A proline on a loop of the bacterial ribonuclease VapC stands out at this binding site, with the starting nanobody's second binding loop, CDR2, gathered around it.

Target sequence: MAYLDTSVLGSYYCPETLSAAVNRALAALPAPAISPLVDVEFCSLLALKVRQRELTRAAAQKALAQFRQHLSDGYYQSLEIGAREYDIARTWLAGFNTPLRTLDALHLACAHAHGRTLWTTDKPLAQAAHALGVNHRLLKV

Starting nanobody: QVQLQESGGGLVQAGGSLRLSCAVSGITFSKYNMYWYRQAPGKQRELVAIINIADLTFYADSAKGRFTISRDNTKNTVYLQMDNLKPEDTAVYYCNASRFRRGYWGQGTQVTVSS

Structure prediction before any mutation:
């Protein structure tokens, strides 16, 4: 049972070096979960790619439309980030012994509080998850 | 039954071209990301190209500038146009169709590039 951070969606919807590994992993996964944070971050990721001319606006709109259709078709379970998840993230950050930033801490807290394995393509996030004892999987080639 | 059938392989001289096809049945083709992989004798299977359901593409470094992936959702077929072929392109080429919770492989088609 997996919670996907935004890096996984980026690789799935915008083909790149890790996309084949991400696709194989997701093909075997029966019920991936995300949060509304992932939804917002995916929009931000696409906007950045357009500003940097890595994608045209039309290509970004197509990628977003596919993500929205997957949401509508029920392929993702949506997990909430509420007071409990904020408390967990705050506690981890207040330990002053991780390089986590706010959004990554919230992804980890969401996965942890809902008993999900965090899936990510981001090595620093996976390292932080390991150090905090949070179940995780780094998707790599 | 889901079937992915590759075709278009064969023997070709270096510098030549081949067009591979993968005809897909038994799934809603337009909902699947499509991949070409290859496997040379004694090597691990490696990614060649990707085309997703939004028609965004990616190419492995070995394929960039020489290979072109495309898809035709009306024919349920993905293509790999291979130009300027080199002996190191000799491999069995496989198509793969994948989405959440589903992934399928073809049987492969042999491409042999002679000097």
């Amino acid at each position: 049972m997996a919670y996907l951070d935004t890096s996984v969606l980026g690789s799935y919807y915008c083909p790149e070096t890790l996309s084949a590994a991400v696709n194989r992993a997701l093909a075997a996964l029966p019920a991936p979960a995300i949060s509304p944070l992932v939804d917002v971050e995916f929009c931000s990721l696409l906007a950045l790619k357009v500003r940097q001319r890595e994608l045209t606006r039309a290509a970004a709109q197509k990628a977003l439309a596919q993500f929205r259709q997957h949401l509508s078709d029920g392929y993702y379970q949506s997990l909430e980030i509420g007071a409990r998840e904020y408390d967990i993230a705050r506690t981890w950050l207040a330990g002053f012994n991780t390089p986590l930033r706010t959004l990554d801490a919230l992804h980890l807290a969401c996965a942890h509080a809902h008993g999900r394995t965090l899936w990510t393509t981001d090595k620093p996030l996976a390292q932080a998850a390991h150090a905090l004892g949070v179940n995780h999987r780094l998707l790599k080639v | 039954q889901v079937q992915l059938q590759e075709s278009g392989g064969g023997l070709v001289q270096a510098g030549g071209s081949l067009r591979l096809s993968c005809a897909v049945s038994g799934i809603t083709f337009s909902k699947y990301n499509m991949y070409w992989y290859r496997q040379a004798p004694g090597k691990q299977r490696e990614l060649v190209a990707i085309i997703n359901i939004a028609d965004l593409t990616f190419y492995a470094d070995s394929a960039k500038g020489r290979f072109t992936i495309s898809r035709d959702n009306t024919k349920n077929t993905v293509y790999l146009q291979m130009d300027n072929l080199k002996p190191e392109d000799t491999a069995v080429y496989y198509c793969n169709a994948s989405r959440f919770r589903r992934g399928y492989w073809g049987q492969g088609t042999q491409v042999t590039v002679s000097s």

All structures and outcomes here come from computer prediction, with nothing measured at the bench.

The proline is target Pro15, contacted by binder Ile50, Asn52, Leu56 and Phe58. The binder's CDR1 hydrogen-bonds to target Asn23, while its CDR3 sets Phe100 among target Tyr12, Leu26, Pro32, Tyr75 and Tyr76. Each step mutates the reference, meaning the best design so far.

The first step changes binder arginine 101 to glycine and glycine 103 to glutamate. Arg101 forms backbone hydrogen bonds with target Leu26 and Ala27 and also engages Pro30, while Gly103 only grazes Ala27. Predicted affinity increases, and both mutations enter the reference. Gly101 keeps the bonds to Leu26 and Ala27 but gives up Pro30, Glu103 lies loosely by target Arg24 and Ala27, and binder Tyr37 loses its bond to Arg24. These contacts do not explain the gain.

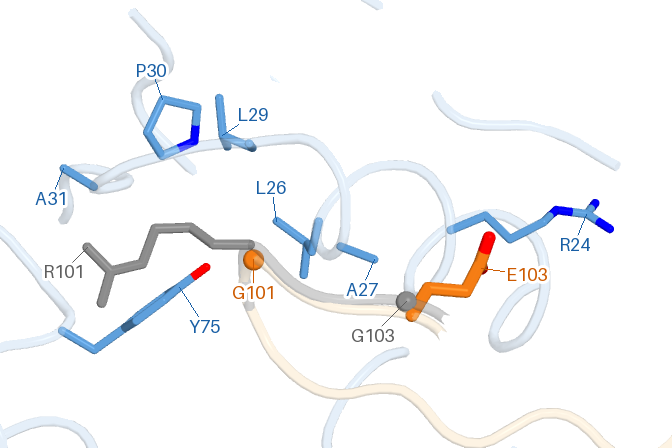
Arginine 101 to glycine and glycine 103 to glutamate, with old side chains gray, new ones orange, and target residues including Arg24, Ala27 and Pro30 blue. In every panel, a dashed line is a polar contact in that particular model; only those that persist from model to model count as bonds in the text.

Next come isoleucine 50 to asparagine and glycine 101 to leucine. Ile50 rests on target Pro15, and Gly101 pairs with the target backbone. Predicted affinity decreases sharply, so the reference stands. No reliable bound arrangement emerges. Losing a nonpolar partner for the proline could be responsible, as could crowding at position 101.

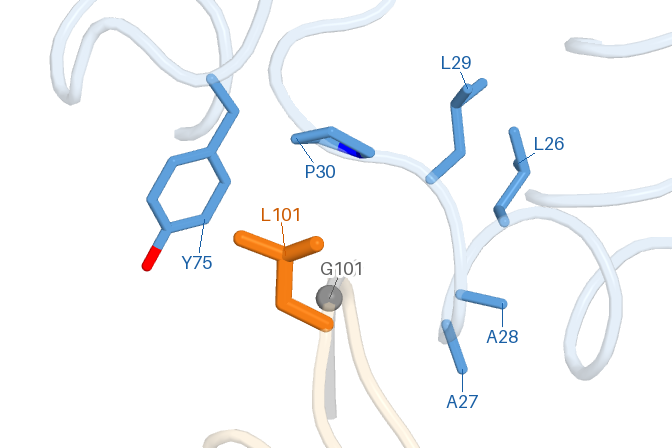
Glycine 101 to leucine, near target Leu26, Ala27 and Pro30.

Step three pairs leucine 56 to phenylalanine with phenylalanine 58 to lysine. Leu56 touches target Pro15, Leu55 and Ala59, and Phe58 covers target Pro15, Glu16 and Thr17. The result is a large decrease in predicted affinity. Phe56 still reaches the proline, but Lys58 moves to target Leu18, and binder Ile50 and Asn52 no longer pack against Pro15. The cluster around the proline appears to loosen, which a new salt bridge from binder Lys31 to target Asp73 does not offset.

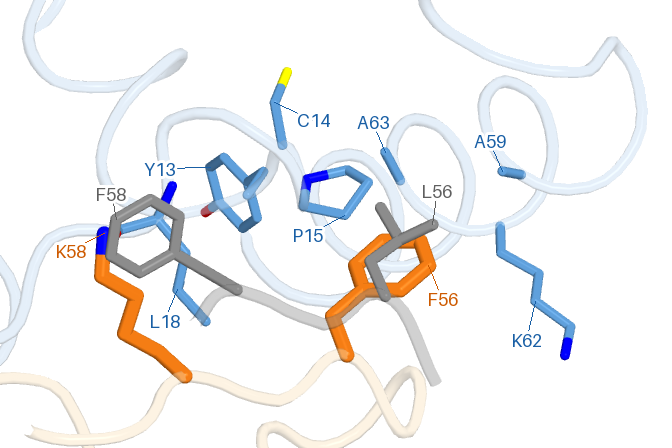
Leucine 56 to phenylalanine and phenylalanine 58 to lysine, with target Pro15, Leu18, Ala59 and Ala63.

Step four tries threonine 57 to phenylalanine and arginine 102 to lysine. Thr57 skims target Pro15, and Arg102 bonds backbone to backbone with target Ala27. Predicted affinity is about level, and neither mutation is kept. Both new residues behave like the old ones, suggesting that these side chains contribute little.

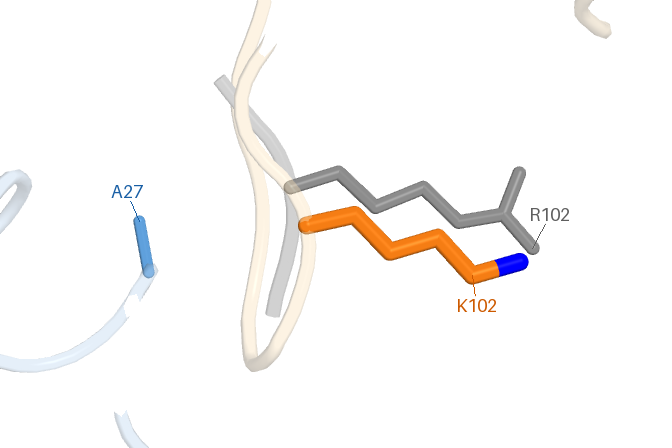
Arginine 102 to lysine, beside target Ala27.

In step five, the mutations are alanine 54 to aspartate and phenylalanine 58 to leucine. Ala54 lies against target Lys62, and Phe58 against the Pro15 loop. Predicted affinity decreases steeply. The binder cannot be placed with confidence, so any reason is tentative: aspartate may be costly to shield from water even near a lysine, and leucine lacks the broad face of the ring.

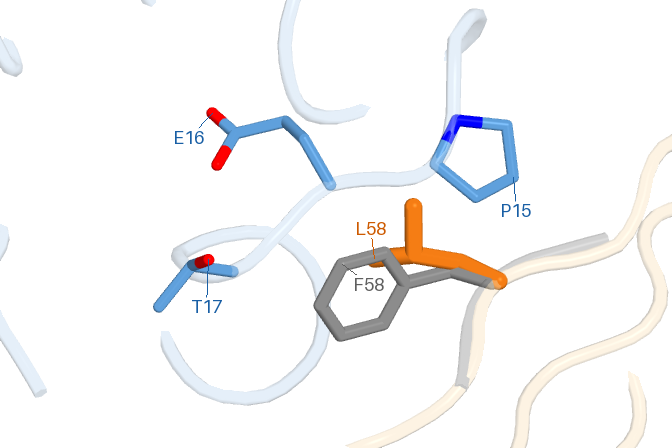
Phenylalanine 58 to leucine, with the variant laid onto the earlier pose by target Pro15, Glu16 and Thr17.

Step six changes only aspartate 55 to serine, at a binder position in marginal contact with target Lys62. There is no real change in predicted affinity, and the reference keeps aspartate. Ser55 finds no lasting partner, so the negative charge probably gains little from the nearby lysine.

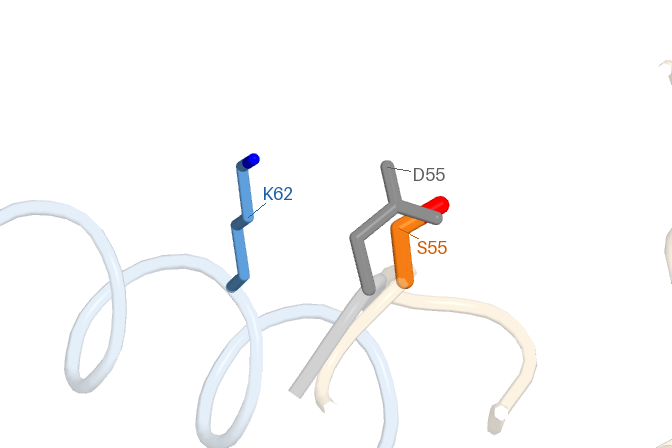
Aspartate 55 to serine, near target Lys62.

Step seven combines asparagine 33 to tyrosine with phenylalanine 100 to tyrosine. Asn33 hydrogen-bonds to target Asn23, and Phe100 sits in the pocket of target Tyr12, Leu26, Tyr75 and Tyr76. A large decrease in predicted affinity follows. Tyr33 now bonds to target Tyr12 and Gln66, and Tyr100 to target Tyr76, but the backbone bonds from binder Gly101 to Leu26 and binder Arg102 to Ala27 disappear. The added contacts may come at the price of unseating CDR3.

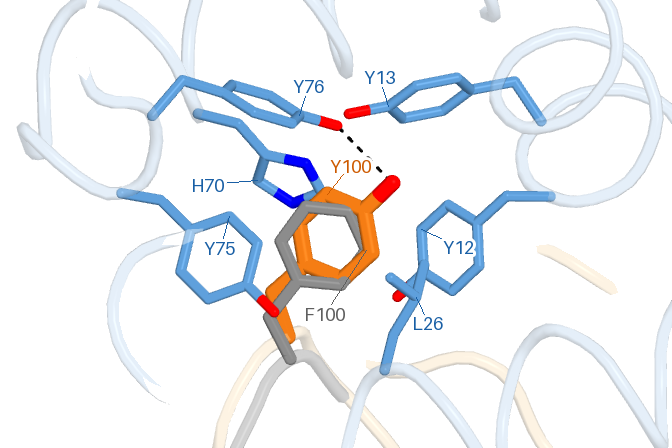
Phenylalanine 100 to tyrosine, among target Tyr12, Leu26, His70, Tyr75 and Tyr76.

Step eight brings alanine 54 to isoleucine and arginine 102 to alanine. The old residues touch target Lys62 and the backbone of target Ala27, respectively. Predicted affinity increases, and this design becomes the reference. Ile54 spans target Lys62 and Ala63, and Ala102 preserves the backbone bond, though binder Leu56 leaves target Ala59. Fuller nonpolar packing against the helix is a plausible cause, since much of a lysine side chain is hydrocarbon, but removing the arginine may also help.

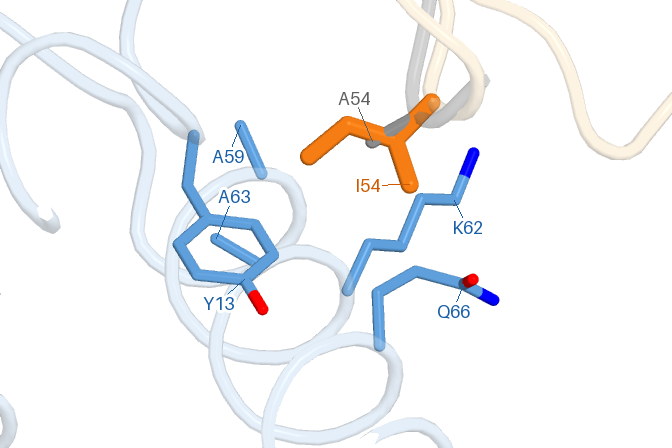
Alanine 54 to isoleucine, with target Lys62, Ala63 and Gln66.

Phenylalanine 100 to tyrosine and alanine 102 to leucine make up step nine. Phe100 fills its pocket, now touching target His70 too, and Ala102 holds the backbone of target Ala27. Predicted affinity decreases greatly. Tyr100 gains a bond from its backbone to target Tyr12 but packs only against Tyr75, and binder positions 101 and 102 lose their backbone pairing. Either substitution could be displacing the loop.

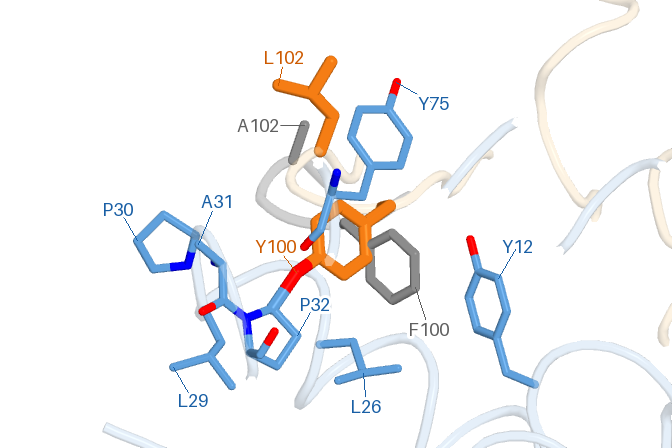
Phenylalanine 100 to tyrosine and alanine 102 to leucine, with target Tyr12, Leu26 and Tyr75.

Step ten joins isoleucine 54 to glutamate with phenylalanine 100 to tyrosine, altering the binder's contact with target Lys62 and Ala63 along with its pocket residue. The decrease in predicted affinity is large. The binder adopts a different pose, in which Glu54 has no stable contact and Tyr100 meets target Ile34, Asp39, Leu71, Tyr76 and Ser78. Making both nonpolar contacts more polar seems to undermine the original arrangement.

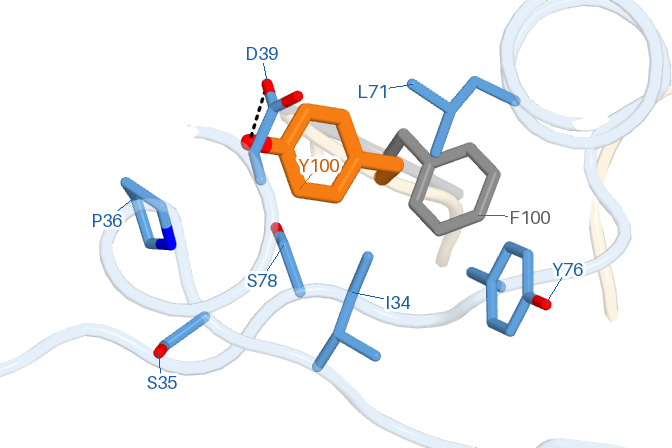
Phenylalanine 100 to tyrosine, with the old binder laid onto the new pose near target Ile34, Asp39, Leu71 and Tyr76.

Step eleven is phenylalanine 100 to isoleucine alone, replacing the ring that contacts target Tyr12, Leu26, His70, Tyr75 and Tyr76. Predicted affinity increases, and Ile100 is carried forward. It trades His70 for target Pro32 and bonds through its backbone to Tyr12. Binder Gly101 switches a backbone bond from target Ala27 to Leu29, while binder Arg99 loses its hydrogen bond to Tyr75. A compact, branched hydrocarbon apparently suits this pocket and lets the loop settle more favorably.

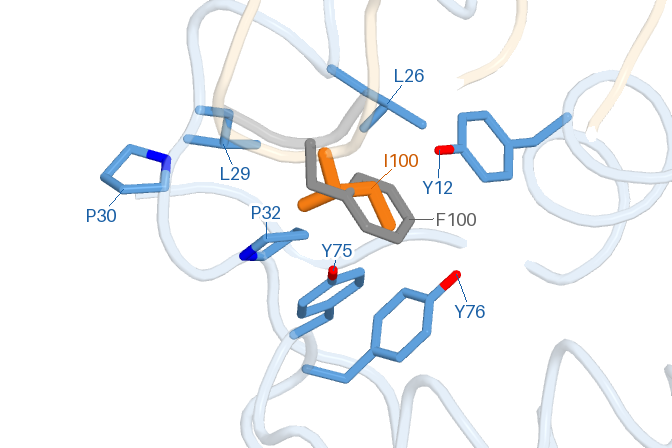
Phenylalanine 100 to isoleucine, among target Tyr12, Leu26, Pro32, Tyr75 and Tyr76.

Step twelve introduces asparagine 52 to alanine and phenylalanine 58 to lysine. Both old residues touch target Pro15, and Asn52 also bonds to the backbone of target Tyr13. Predicted affinity decreases by a wide margin. Alanine cannot make that side-chain bond, and although Lys58 bonds to the backbone of target Glu16, binder Ile50 comes away from target Pro15 and Ser19. A weaker hold on the proline loop is the likely cost.

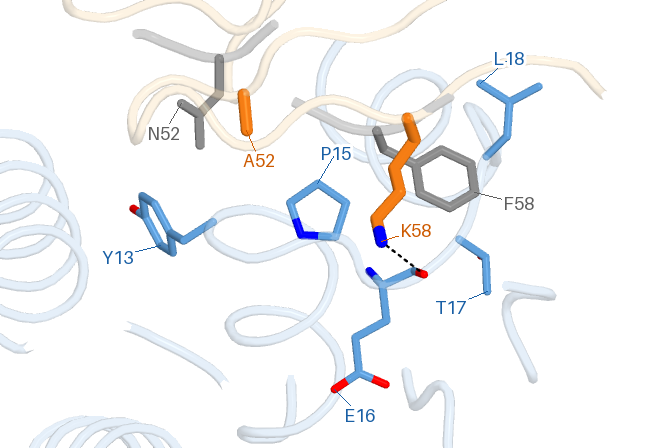
Asparagine 52 to alanine and phenylalanine 58 to lysine, with target Tyr13, Pro15, Glu16 and Leu18.

Step thirteen changes isoleucine 53 to tryptophan, where the binder leans on target Gln66. Predicted affinity holds roughly steady, so Ile53 stays. Trp53 reaches target Tyr12, Tyr13 and His70 and hydrogen-bonds to Gln66, while binder Trp105 loses contact with target Arg24. The gains and the loss may cancel; a larger footprint need not improve a design.

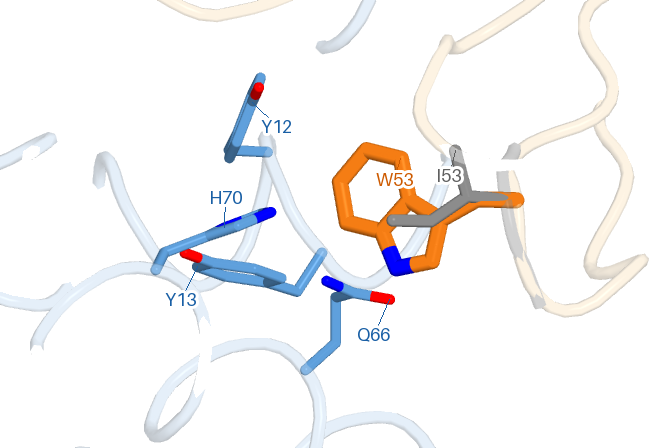
Isoleucine 53 to tryptophan, with target Tyr12, Tyr13, Gln66 and His70.

In step fourteen, phenylalanine 58 to arginine accompanies alanine 102 to phenylalanine. Phe58 lies across target Pro15 through Thr17, and Ala102 pairs with target Ala27. Predicted affinity decreases. Phe102 retains the backbone bond, and Arg58 covers the same stretch as before while adding hydrogen bonds, but binder Ile50 slips off Pro15. Exposed polar bonds, which compete with water, may be poor compensation for aromatic packing.

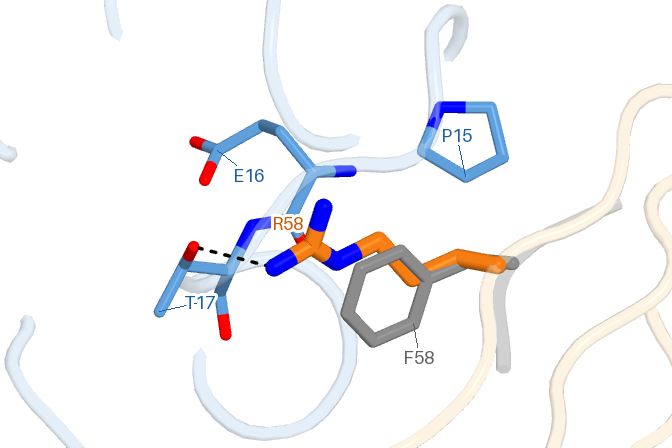
Phenylalanine 58 to arginine, by target Pro15, Glu16 and Thr17.

Step fifteen tests asparagine 52 to aspartate with glycine 101 to arginine. Asn52 bonds to the target backbone at Tyr13, and Gly101 at Leu26 and Leu29. The pair produces a steep decrease in predicted affinity. Asp52 loses the Tyr13 bond, as expected if that bond needs the amide as a donor. Arg101 reaches target Pro30, Gly74 and Tyr75 but drops the Leu29 bond, and binder Ile100 leaves target Pro32. Both disturbances could contribute.

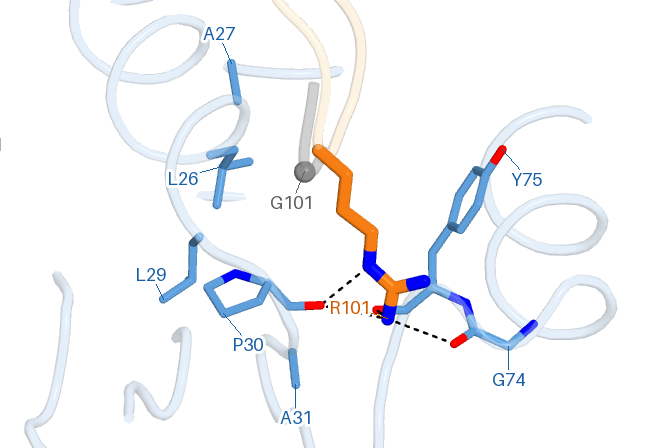
Glycine 101 to arginine, with target Leu26, Leu29, Pro30, Gly74 and Tyr75.

Step sixteen isolates phenylalanine 58 to lysine, removing the ring over target Pro15, Glu16 and Thr17. Predicted affinity decreases. Lys58 still touches Pro15 and Glu16 but misses Thr17, suggesting that a flat ring covers this loop better than a flexible chain. The loss is smaller than in step twelve, which used the same reference, so removing Asn52 probably adds harm there.

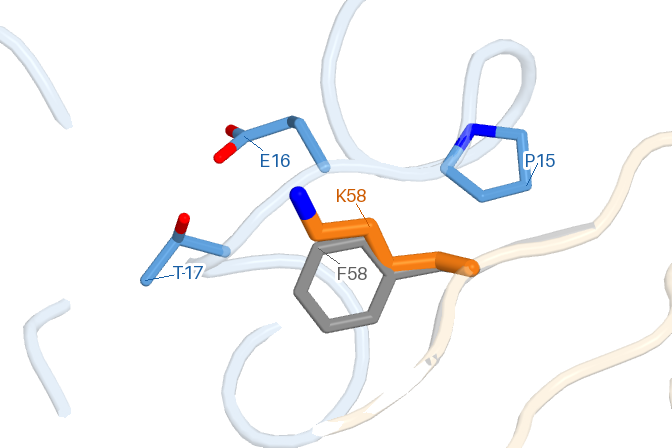
Phenylalanine 58 to lysine, by target Pro15, Glu16 and Thr17.

Step seventeen couples leucine 56 to valine with glycine 101 to arginine. Leu56 bridges target Pro15 and Leu55, while Gly101 pairs with target Leu26 and Leu29. Predicted affinity decreases heavily. The shorter Val56 reaches only Pro15, and Arg101 again engages target Pro30 and Tyr75 while losing Leu29. That repeated loss suggests glycine permits a backbone fit that larger residues do not, although the valine may share the blame.

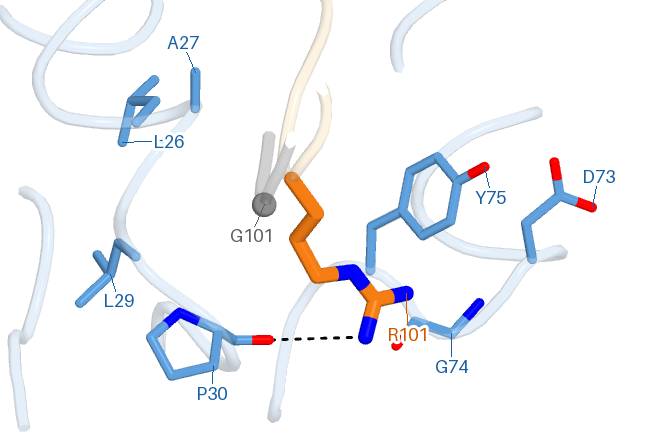
Glycine 101 to arginine, near target Leu26, Leu29, Pro30 and Tyr75.

Step eighteen changes isoleucine 53 to valine and isoleucine 54 to proline. Ile53 contacts target Gln66, and Ile54 contacts target Lys62 and Ala63. Predicted affinity is essentially unchanged, and the reference stands. Val53 draws back from Gln66 while Pro54 touches both it and Lys62, so nonpolar packing seems merely to be redistributed along the helix.

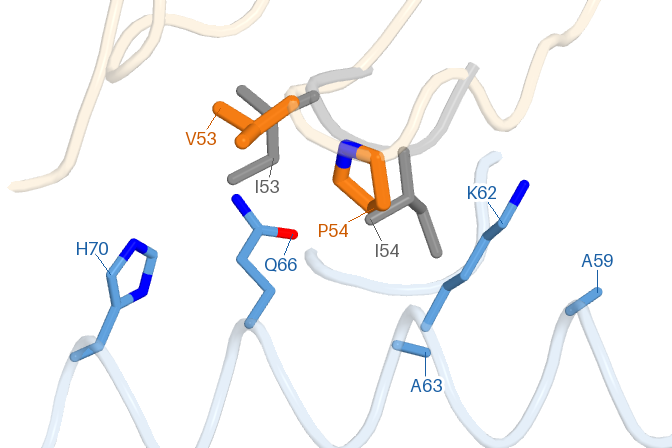
Isoleucine 53 to valine and isoleucine 54 to proline, with target Lys62, Ala63 and Gln66.

The best design overall is the reference from step eleven, differing from the start by Ile54, Ile100, Gly101, Ala102 and Glu103. Its predicted affinity is far higher than the starting nanobody's, and its interface is modelled with confidence.

Final nanobody: QVQLQESGGGLVQAGGSLRLSCAVSGITFSKYNMYWYRQAPGKQRELVAIINIIDLTFYADSAKGRFTISRDNTKNTVYLQMDNLKPEDTAVYYCNASRIGAEYWGQGTQVTVSS

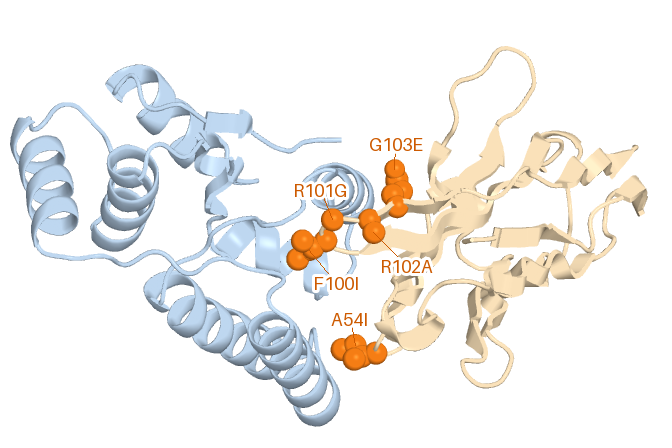
The whole final complex, with the target pale blue, the binder pale orange, and side chains that differ from the start as orange spheres.

The predictions favor a binder that holds both the proline loop and the tyrosine-lined pocket of VapC. Around target Pro15, they favor an aromatic Phe58, nonpolar Ile50 and Leu56, and an Asn52 whose amide bonds to the backbone of target Tyr13. Of these binder residues, only Phe58 is tested alone. In the pocket, isoleucine at binder position 100 is preferred to phenylalanine, followed by a Gly101 and a residue 102 whose backbones pair with target Leu26, Leu29 and Ala27. Alanine suffices at 102.

In support, a nonpolar binder residue 54 appears to suit the helix at target Lys62, and binder Tyr35 bonds to target Asn23. Target Arg24 forms a salt bridge with binder Glu103 and packs against binder Trp105. Binder positions 53, 55 and 57 tolerate the substitutions tried.

The predictions disfavor replacing the ring at binder position 58. On the evidence of paired mutations, they also disfavor tyrosine at 100, bulky residues at 101, acidic residues at 54 and loss of the amide at 52. Preserving the packing around the proline and the backbone pairing of CDR3 appears to matter more than adding side-chain hydrogen bonds.